Sequence changes in a minibinder against the Bacillota terminase small subunit

The target was the terminase small subunit from Bacillota.

Target sequence: MYDPLPRKAGNKLEKDRRISKEYKRIRKIYKDLPGPLLTLYEGLIERAAYMRVTLEDYEVDLDEGGYTEMFTQSINTPPYERERPVARLYNAMVKNYQVVMKQLADKLPEQSTADVSEEILRFAVGGKK

Starting binder: SKIKRIALFALYHVFSFVYRNGDYDEAIAFLERLVKKYPDPKLSKFLNQIIEEVKIVKKNKLDPYESYDKLQDRIASQ

Predicted starting complex, target first:
Amino acid sequence: MYDPLPRKAGNKLEKDRRISKEYKRIRKIYKDLPGPLLTLYEGLIERAAYMRVTLEDYEVDLDEGGYTEMFTQSINTPPYERERPVARLYNAMVKNYQVVMKQLADKLPEQSTADVSEEILRFAVGGKK
Amino acid sequence: SKIKRIALFALYHVFSFVYRNGDYDEAIAFLERLVKKYPDPKLSKFLNQIIEEVKIVKKNKLDPYESYDKLQDRIASQ
């Protein structure tokens, strides 16, 4: 049975380093907030950093192997196309990532700039096409 | 300060998009639409800096994350 979490993500230390760098990049967006308020955001920022790094690893796997695979139930049946497990994991993580980044975007604007943040997030999520 | 945070949010997502997709022209077009749609002078100043950086990254084939880190610090200090 194929392991849906790819072994190509590297070792745990390297992934942790990538997450720490991503966390620092996201945190700097909010660095001018008062310390107590920034502390409230730090959990969301950690989650966003983890998801971004994990999505990048899934994207490498999907670029190499595609979203589908030819599957043969038995030697006596013709193969058919099915969704790879990593494709399903990726799609679910994108949805979760959208939720977290929306929460972070909502904390950026006071009322007059909310539309700009929403447009940026729509680009970030939809711009792959 | 919140205009700056919006600009930094845009910078983050635009450079993530450029890194993942390599579609520099689409990123520039998106930022230009934002400048036209939201004509705040302070926001436009930051967004135009981001546009110029994406153009430099494209032309000189720079590492997007190295360019991102430098520009983020520059905008944050403004």

All structures and effects described here were predicted by computation, and no binding was measured.

The first variant carried E26→K in binder helix 2, where the glutamate grazed target F123 and G127. Predicted affinity was about equal to that of the baseline (the best design so far, here the starting binder), which was retained. Lysine made the same marginal contacts, suggesting that charge mattered little here.

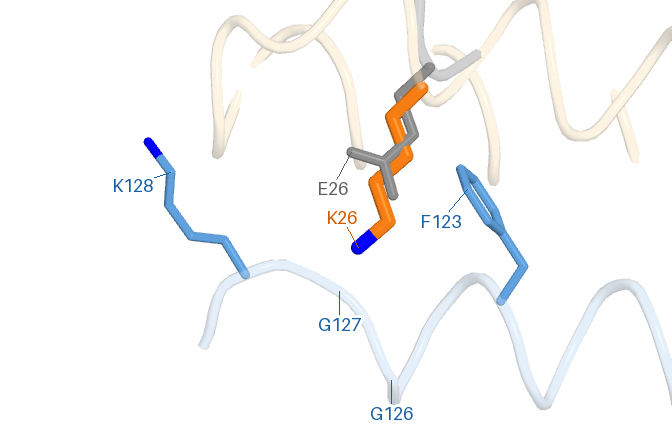
E26→K near target F123 and G127, with the old side chain gray, the new one orange and target residues blue. These views use one predicted model apiece and draw its polar contacts as dashes; some don't hold up in repeat predictions, and the text doesn't count them.

The second variant combined K2→S in helix 1 with Y65→K and Y68→N in helix 4. K2 had formed a salt bridge with target E110, both tyrosines had rested on target R25, and Y65 had hydrogen-bonded to target E56. Computed binding went down, and the set was dropped. No reliable pose emerged, leaving the cause unresolved.

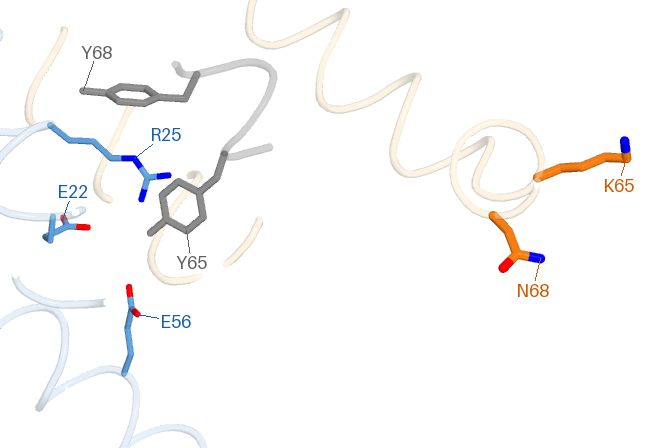
Y65→K and Y68→N overlaid on the baseline pose, with target E22, R25 and E56.

Next came F9→M, L34→F and D73→K, in helices 1, 2 and 4. F9 had lain against target M101, A105, L108 and I120, L34 had touched target E119, and D73 had paired with target K28. This variant was predicted to bind more weakly and was discarded. Its placement was uncertain, but poorer hydrophobic packing or repulsion from K28 could have contributed.

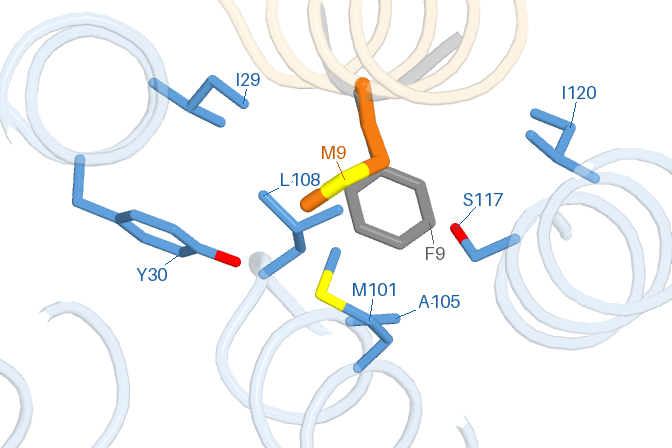
F9→M among target M101, A105, L108 and I120.

R5→N in helix 1 was paired with Q72→F in helix 4. R5 had formed a salt bridge with target D32 and touched L33 and L108; Q72 had hydrogen-bonded to the backbone of target R25 and touched K28. Predicted affinity was higher, and this became the baseline. N5 only brushed the target, whereas F72 lay against target K28 and I29. The R5 salt bridge was evidently dispensable, but the two effects could not be separated.

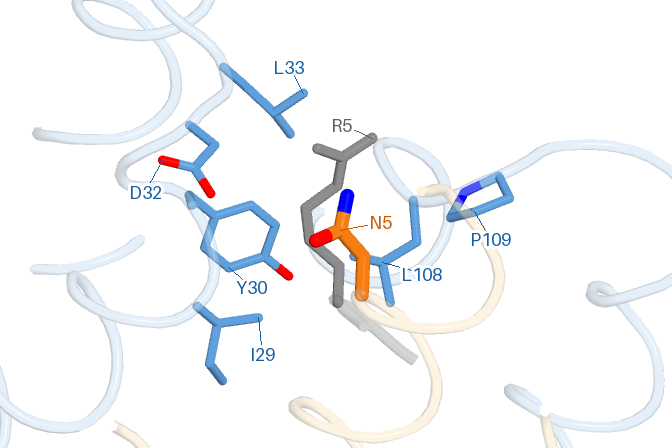
R5→N near target I29, D32, L108 and P109.

F30→Y added a hydroxyl to a helix 2 ring that contacted target E119, I120 and F123. Computed binding went down, so phenylalanine stayed. Tyrosine kept those contacts and hydrogen-bonded to the I120 backbone, but binder Y38 lost its hydrogen bond to target E119. The new bond may not have repaid the cost of burying a polar group.

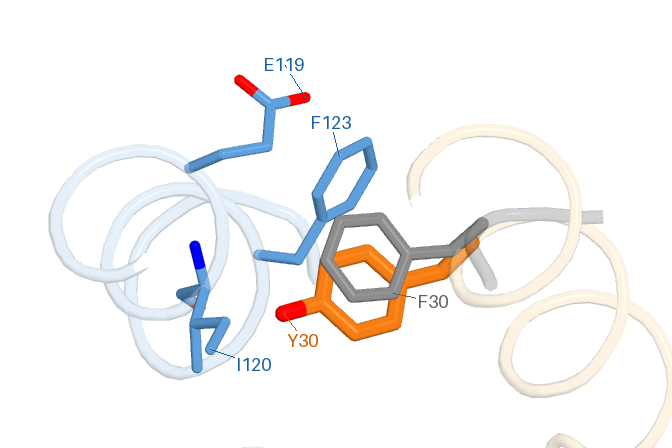
F30→Y beside target E119, I120 and F123.

Y12→H and F17→W were made together in helix 1. Y12 had hydrogen-bonded to target E22 and touched R25, I26 and I29, while F17 had met target F123 and G127. Predicted affinity was far lower, and neither was kept. The complex could not be modelled confidently; the smaller histidine may have covered the isoleucines poorly.

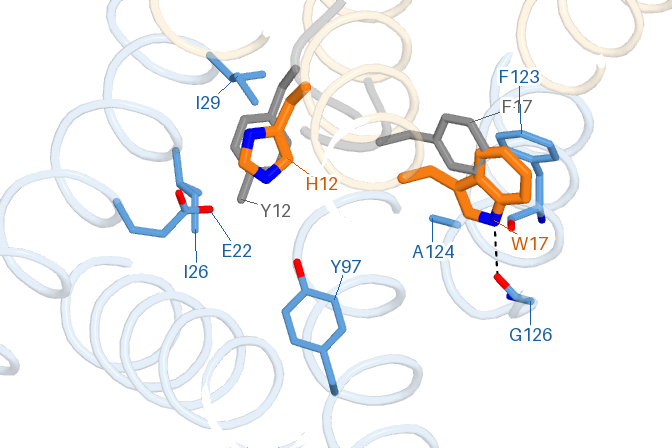
Y12→H and F17→W with target E22, I26, I29 and F123.

A10→V enlarged a helix 1 side chain facing target I120. The variant was predicted to bind more weakly and was set aside. Valine still touched I120, and binder F9 and H13 gained target L121, while binder L43 lost target V116. These shifts did not clearly explain the decline.

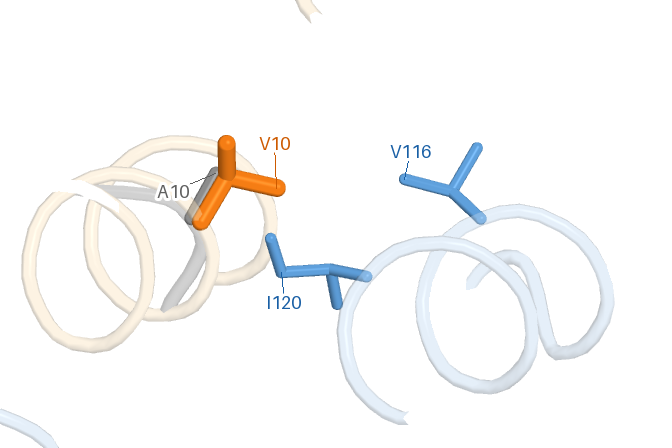
A10→V beside target V116 and I120.

The following variant combined K2→S, A10→V and, in helix 4, Y68→H. In the baseline, K2 only skimmed target P109, A10 touched target I120, and Y68 lay on target R25 and hydrogen-bonded to its backbone. Computed binding went up sharply, and all three were carried forward. S2 settled against P109, V10 kept I120, and H68 stayed on R25 without the hydrogen bond. Binder N5 gained a hydrogen bond to the target I29 backbone, and binder F9 and H13 reached target L121. Since valine alone had been unfavorable, the gain presumably depended on the other changes or on the combination.

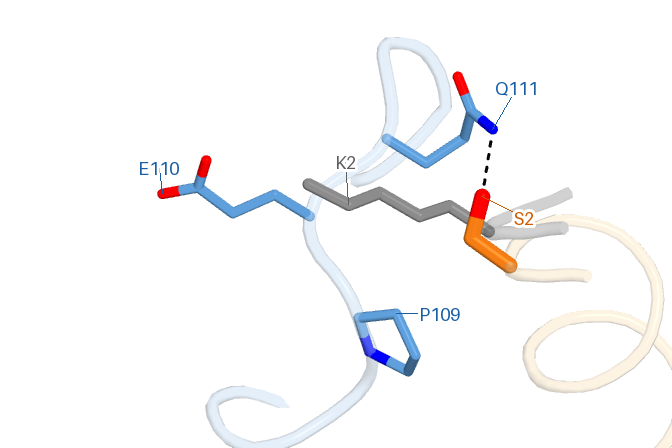
K2→S beside target P109, E110 and Q111.

F72→Q restored the original helix 4 residue in place of a ring that touched target K28 and I29. Predicted affinity was higher, making this the baseline. Glutamine regained its hydrogen bond to the target R25 backbone, and binder K4 paired with target D32. A polar group seemed to suit this site, hinting that the earlier paired gain had owed more to R5→N.

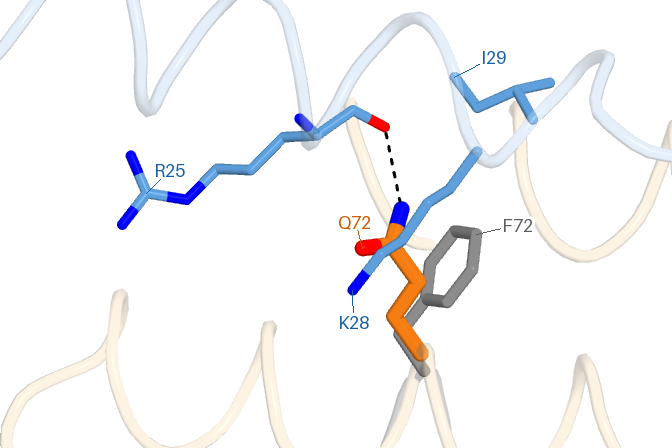
F72→Q beside target R25, K28 and I29.

D69→Q neutralized a helix 4 residue that formed a salt bridge with target R25. Computed binding went down steeply, and aspartate was retained. Glutamine merely grazed target K28, and the bridge between binder K4 and target D32 also disappeared. A negative charge facing R25 appeared important.

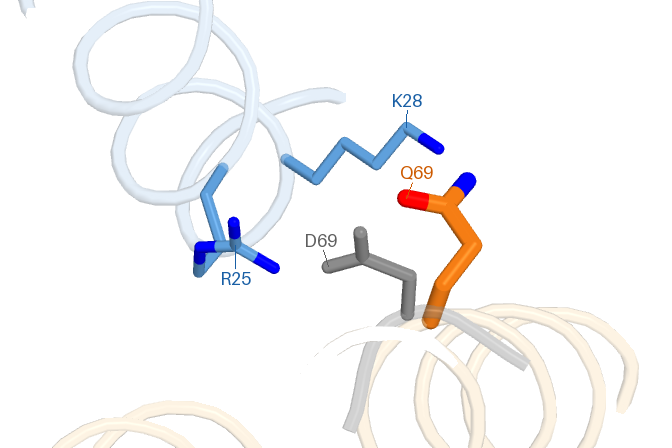
D69→Q near target R25 and K28.

Y65→K was then tested alone, replacing a helix 4 ring that lay on target R25 and hydrogen-bonded to R52 and E56. This variant was predicted to bind more tightly and became the baseline. Lysine formed salt bridges with target E22 and E56, which probably outweighed its closeness to the positive R25. The second variant's decline may thus have come from its other changes or its different background.

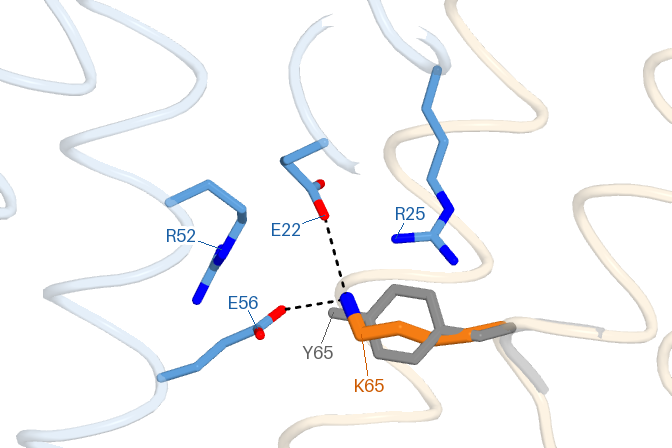
Y65→K among target E22, R25, R52 and E56.

F30→A in helix 2 was combined with K65→P in helix 4. F30 had contacted target E119, I120 and F123, and K65 had bridged target E22 and E56. Predicted affinity was much lower, and both were rejected. No dependable pose was obtained. Alanine removed a large packing surface and proline removed the charge, so either could have been responsible.

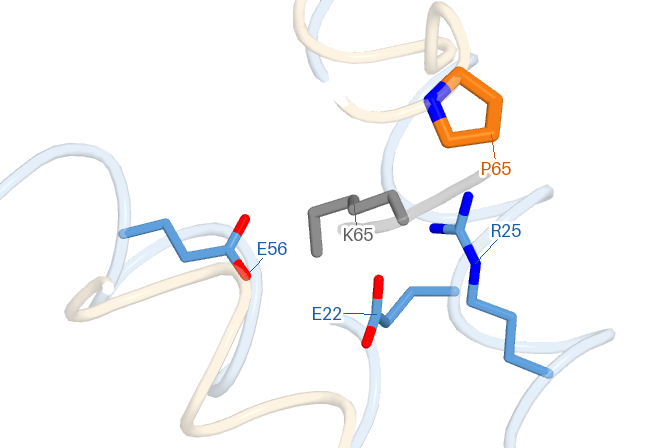
K65→P overlaid on the baseline pose, with target E22, R25 and E56.

V14→M in helix 1 and L43→G in helix 3 altered residues that only lightly touched target I120 and V116, respectively. Computed binding went down greatly, leaving the baseline in place. The pose was uncertain, and such faint contacts offered little explanation. The changes may instead have disturbed the binder's own fold.

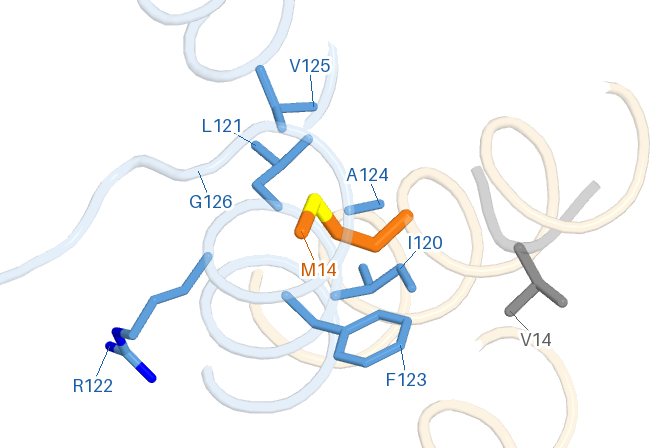
V14→M overlaid on the baseline pose, with target I120, F123 and A124.

I6→V shortened a helix 1 residue touching target T113, V116 and S117, while A76→G altered a helix 4 residue with no consistent target contact. Predicted affinity was essentially unchanged, and the pair was not adopted. Valine kept T113 and V116 but lost S117, a contact that seemed expendable.

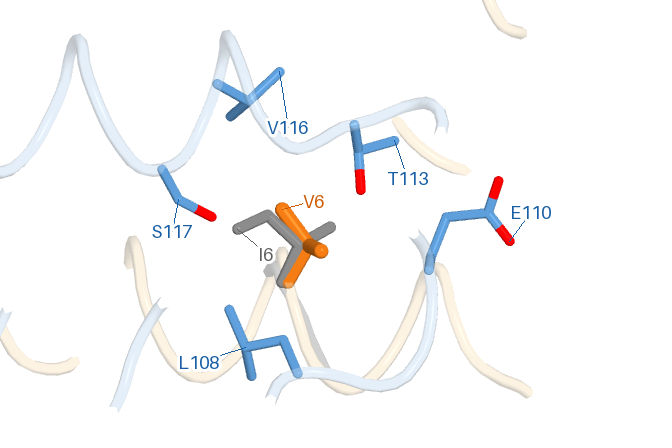
I6→V beside target T113, V116 and S117.

V10→A and H68→Y reverted the helix 1 residue facing target I120 and the helix 4 residue resting on target R25. The variant was predicted to bind far more weakly and was dropped. Although it gave no trustworthy pose, the result suggested that at least one of V10 and H68 mattered in this background.

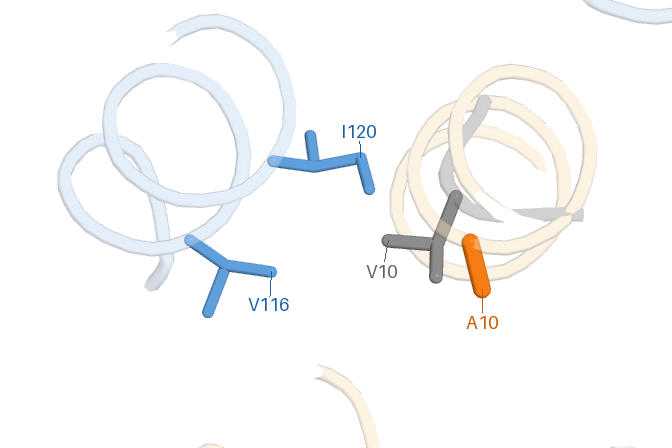
V10→A overlaid on the baseline pose, with target V116 and I120.

I6→F and F17→M were combined in helix 1, where I6 touched target T113, V116 and S117, and F17 touched target F123 and A124. Computed binding went down markedly, and neither was retained. F6 additionally reached target L108, but M17 lost F123, and binder F9 lost target M101 and S117. Crowding at position 6, loss of aromatic packing at 17, or both may have been the cause.

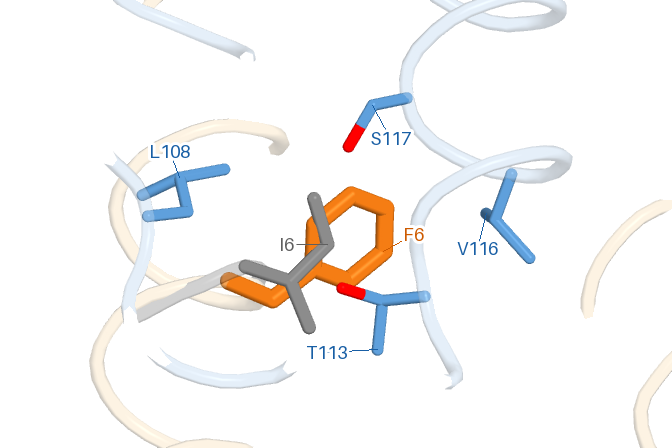
I6→F among target L108, T113, V116 and S117.

V10→P in helix 1 accompanied A27→L in helix 2. V10 had touched target I120, and A27 had just reached target F123. Predicted affinity was far lower, so the baseline stood. The binder could not be placed reliably; proline may have disrupted the main contact helix, and leucine may have lacked room.

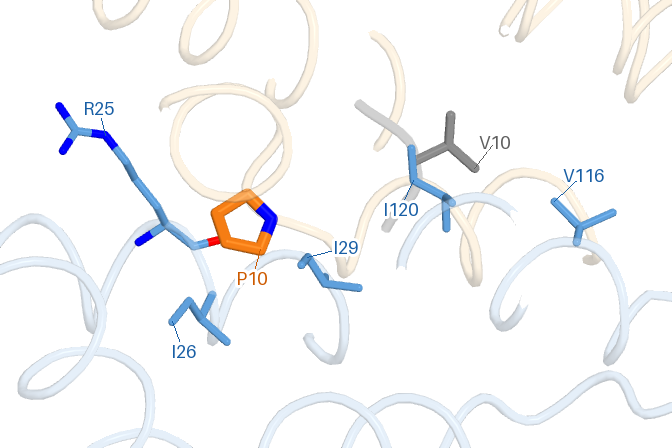
V10→P overlaid on the baseline pose, with target V116 and I120.

F17→W, made alone, enlarged the helix 1 ring contacting target F123 and A124. Computed binding stayed about level, and phenylalanine was kept. Tryptophan preserved both contacts and added target G127. This tolerance pointed to Y12→H as the likelier cause of the sixth variant's decline, although the backgrounds differed.

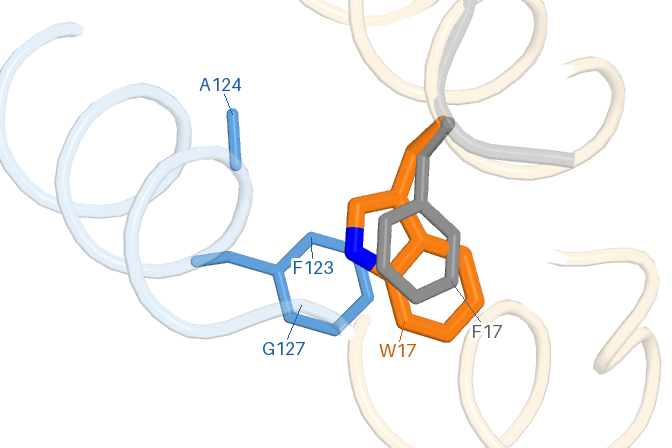
F17→W beside target F123, A124 and G127.

The best design was the eleventh variant, which differed from the start by K2→S, R5→N, A10→V, Y65→K and Y68→H. Its predicted affinity was far higher, and its interface was modelled with confidence.

Final binder: SSIKNIALFVLYHVFSFVYRNGDYDEAIAFLERLVKKYPDPKLSKFLNQIIEEVKIVKKNKLDPKESHDKLQDRIASQ

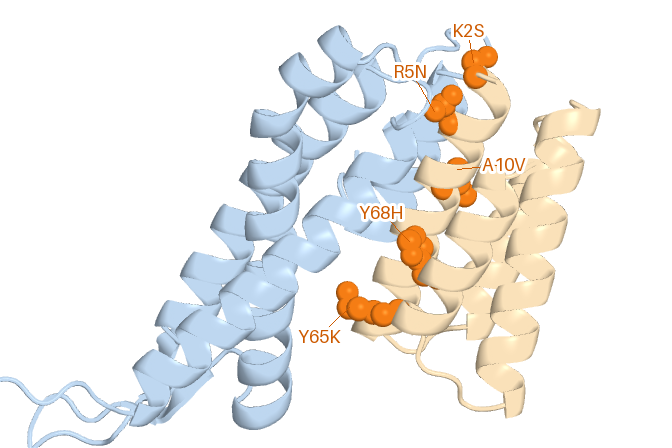
The final complex, with the target pale blue, the binder pale orange and side chains that differ from the start as orange spheres.

Overall, the predictions favored hydrophobic packing from binder helices 1 and 2. F9 lay among target I29, M101, A105, L108, I120 and L121, flanked by I6, V10 and H13, while Y12 covered target I26 and I29 and hydrogen-bonded to E22. Facing target F123, position 30 preferred phenylalanine to tyrosine, and position 17 accepted phenylalanine or tryptophan. Binder S2, N5, V10 and H68 were favored only as parts of combinations.

On helix 4, the predictions favored matched polar partners, with the clearest support for binder D69 against target R25, K65 between target E22 and E56, and Q72 at the target R25 backbone. Neutralizing D69 was strongly disfavored. So were combinations that introduced proline at 10 or 65, put glycine at 43, enlarged I6, or shrank Y12 or F30, although their individual effects were not isolated.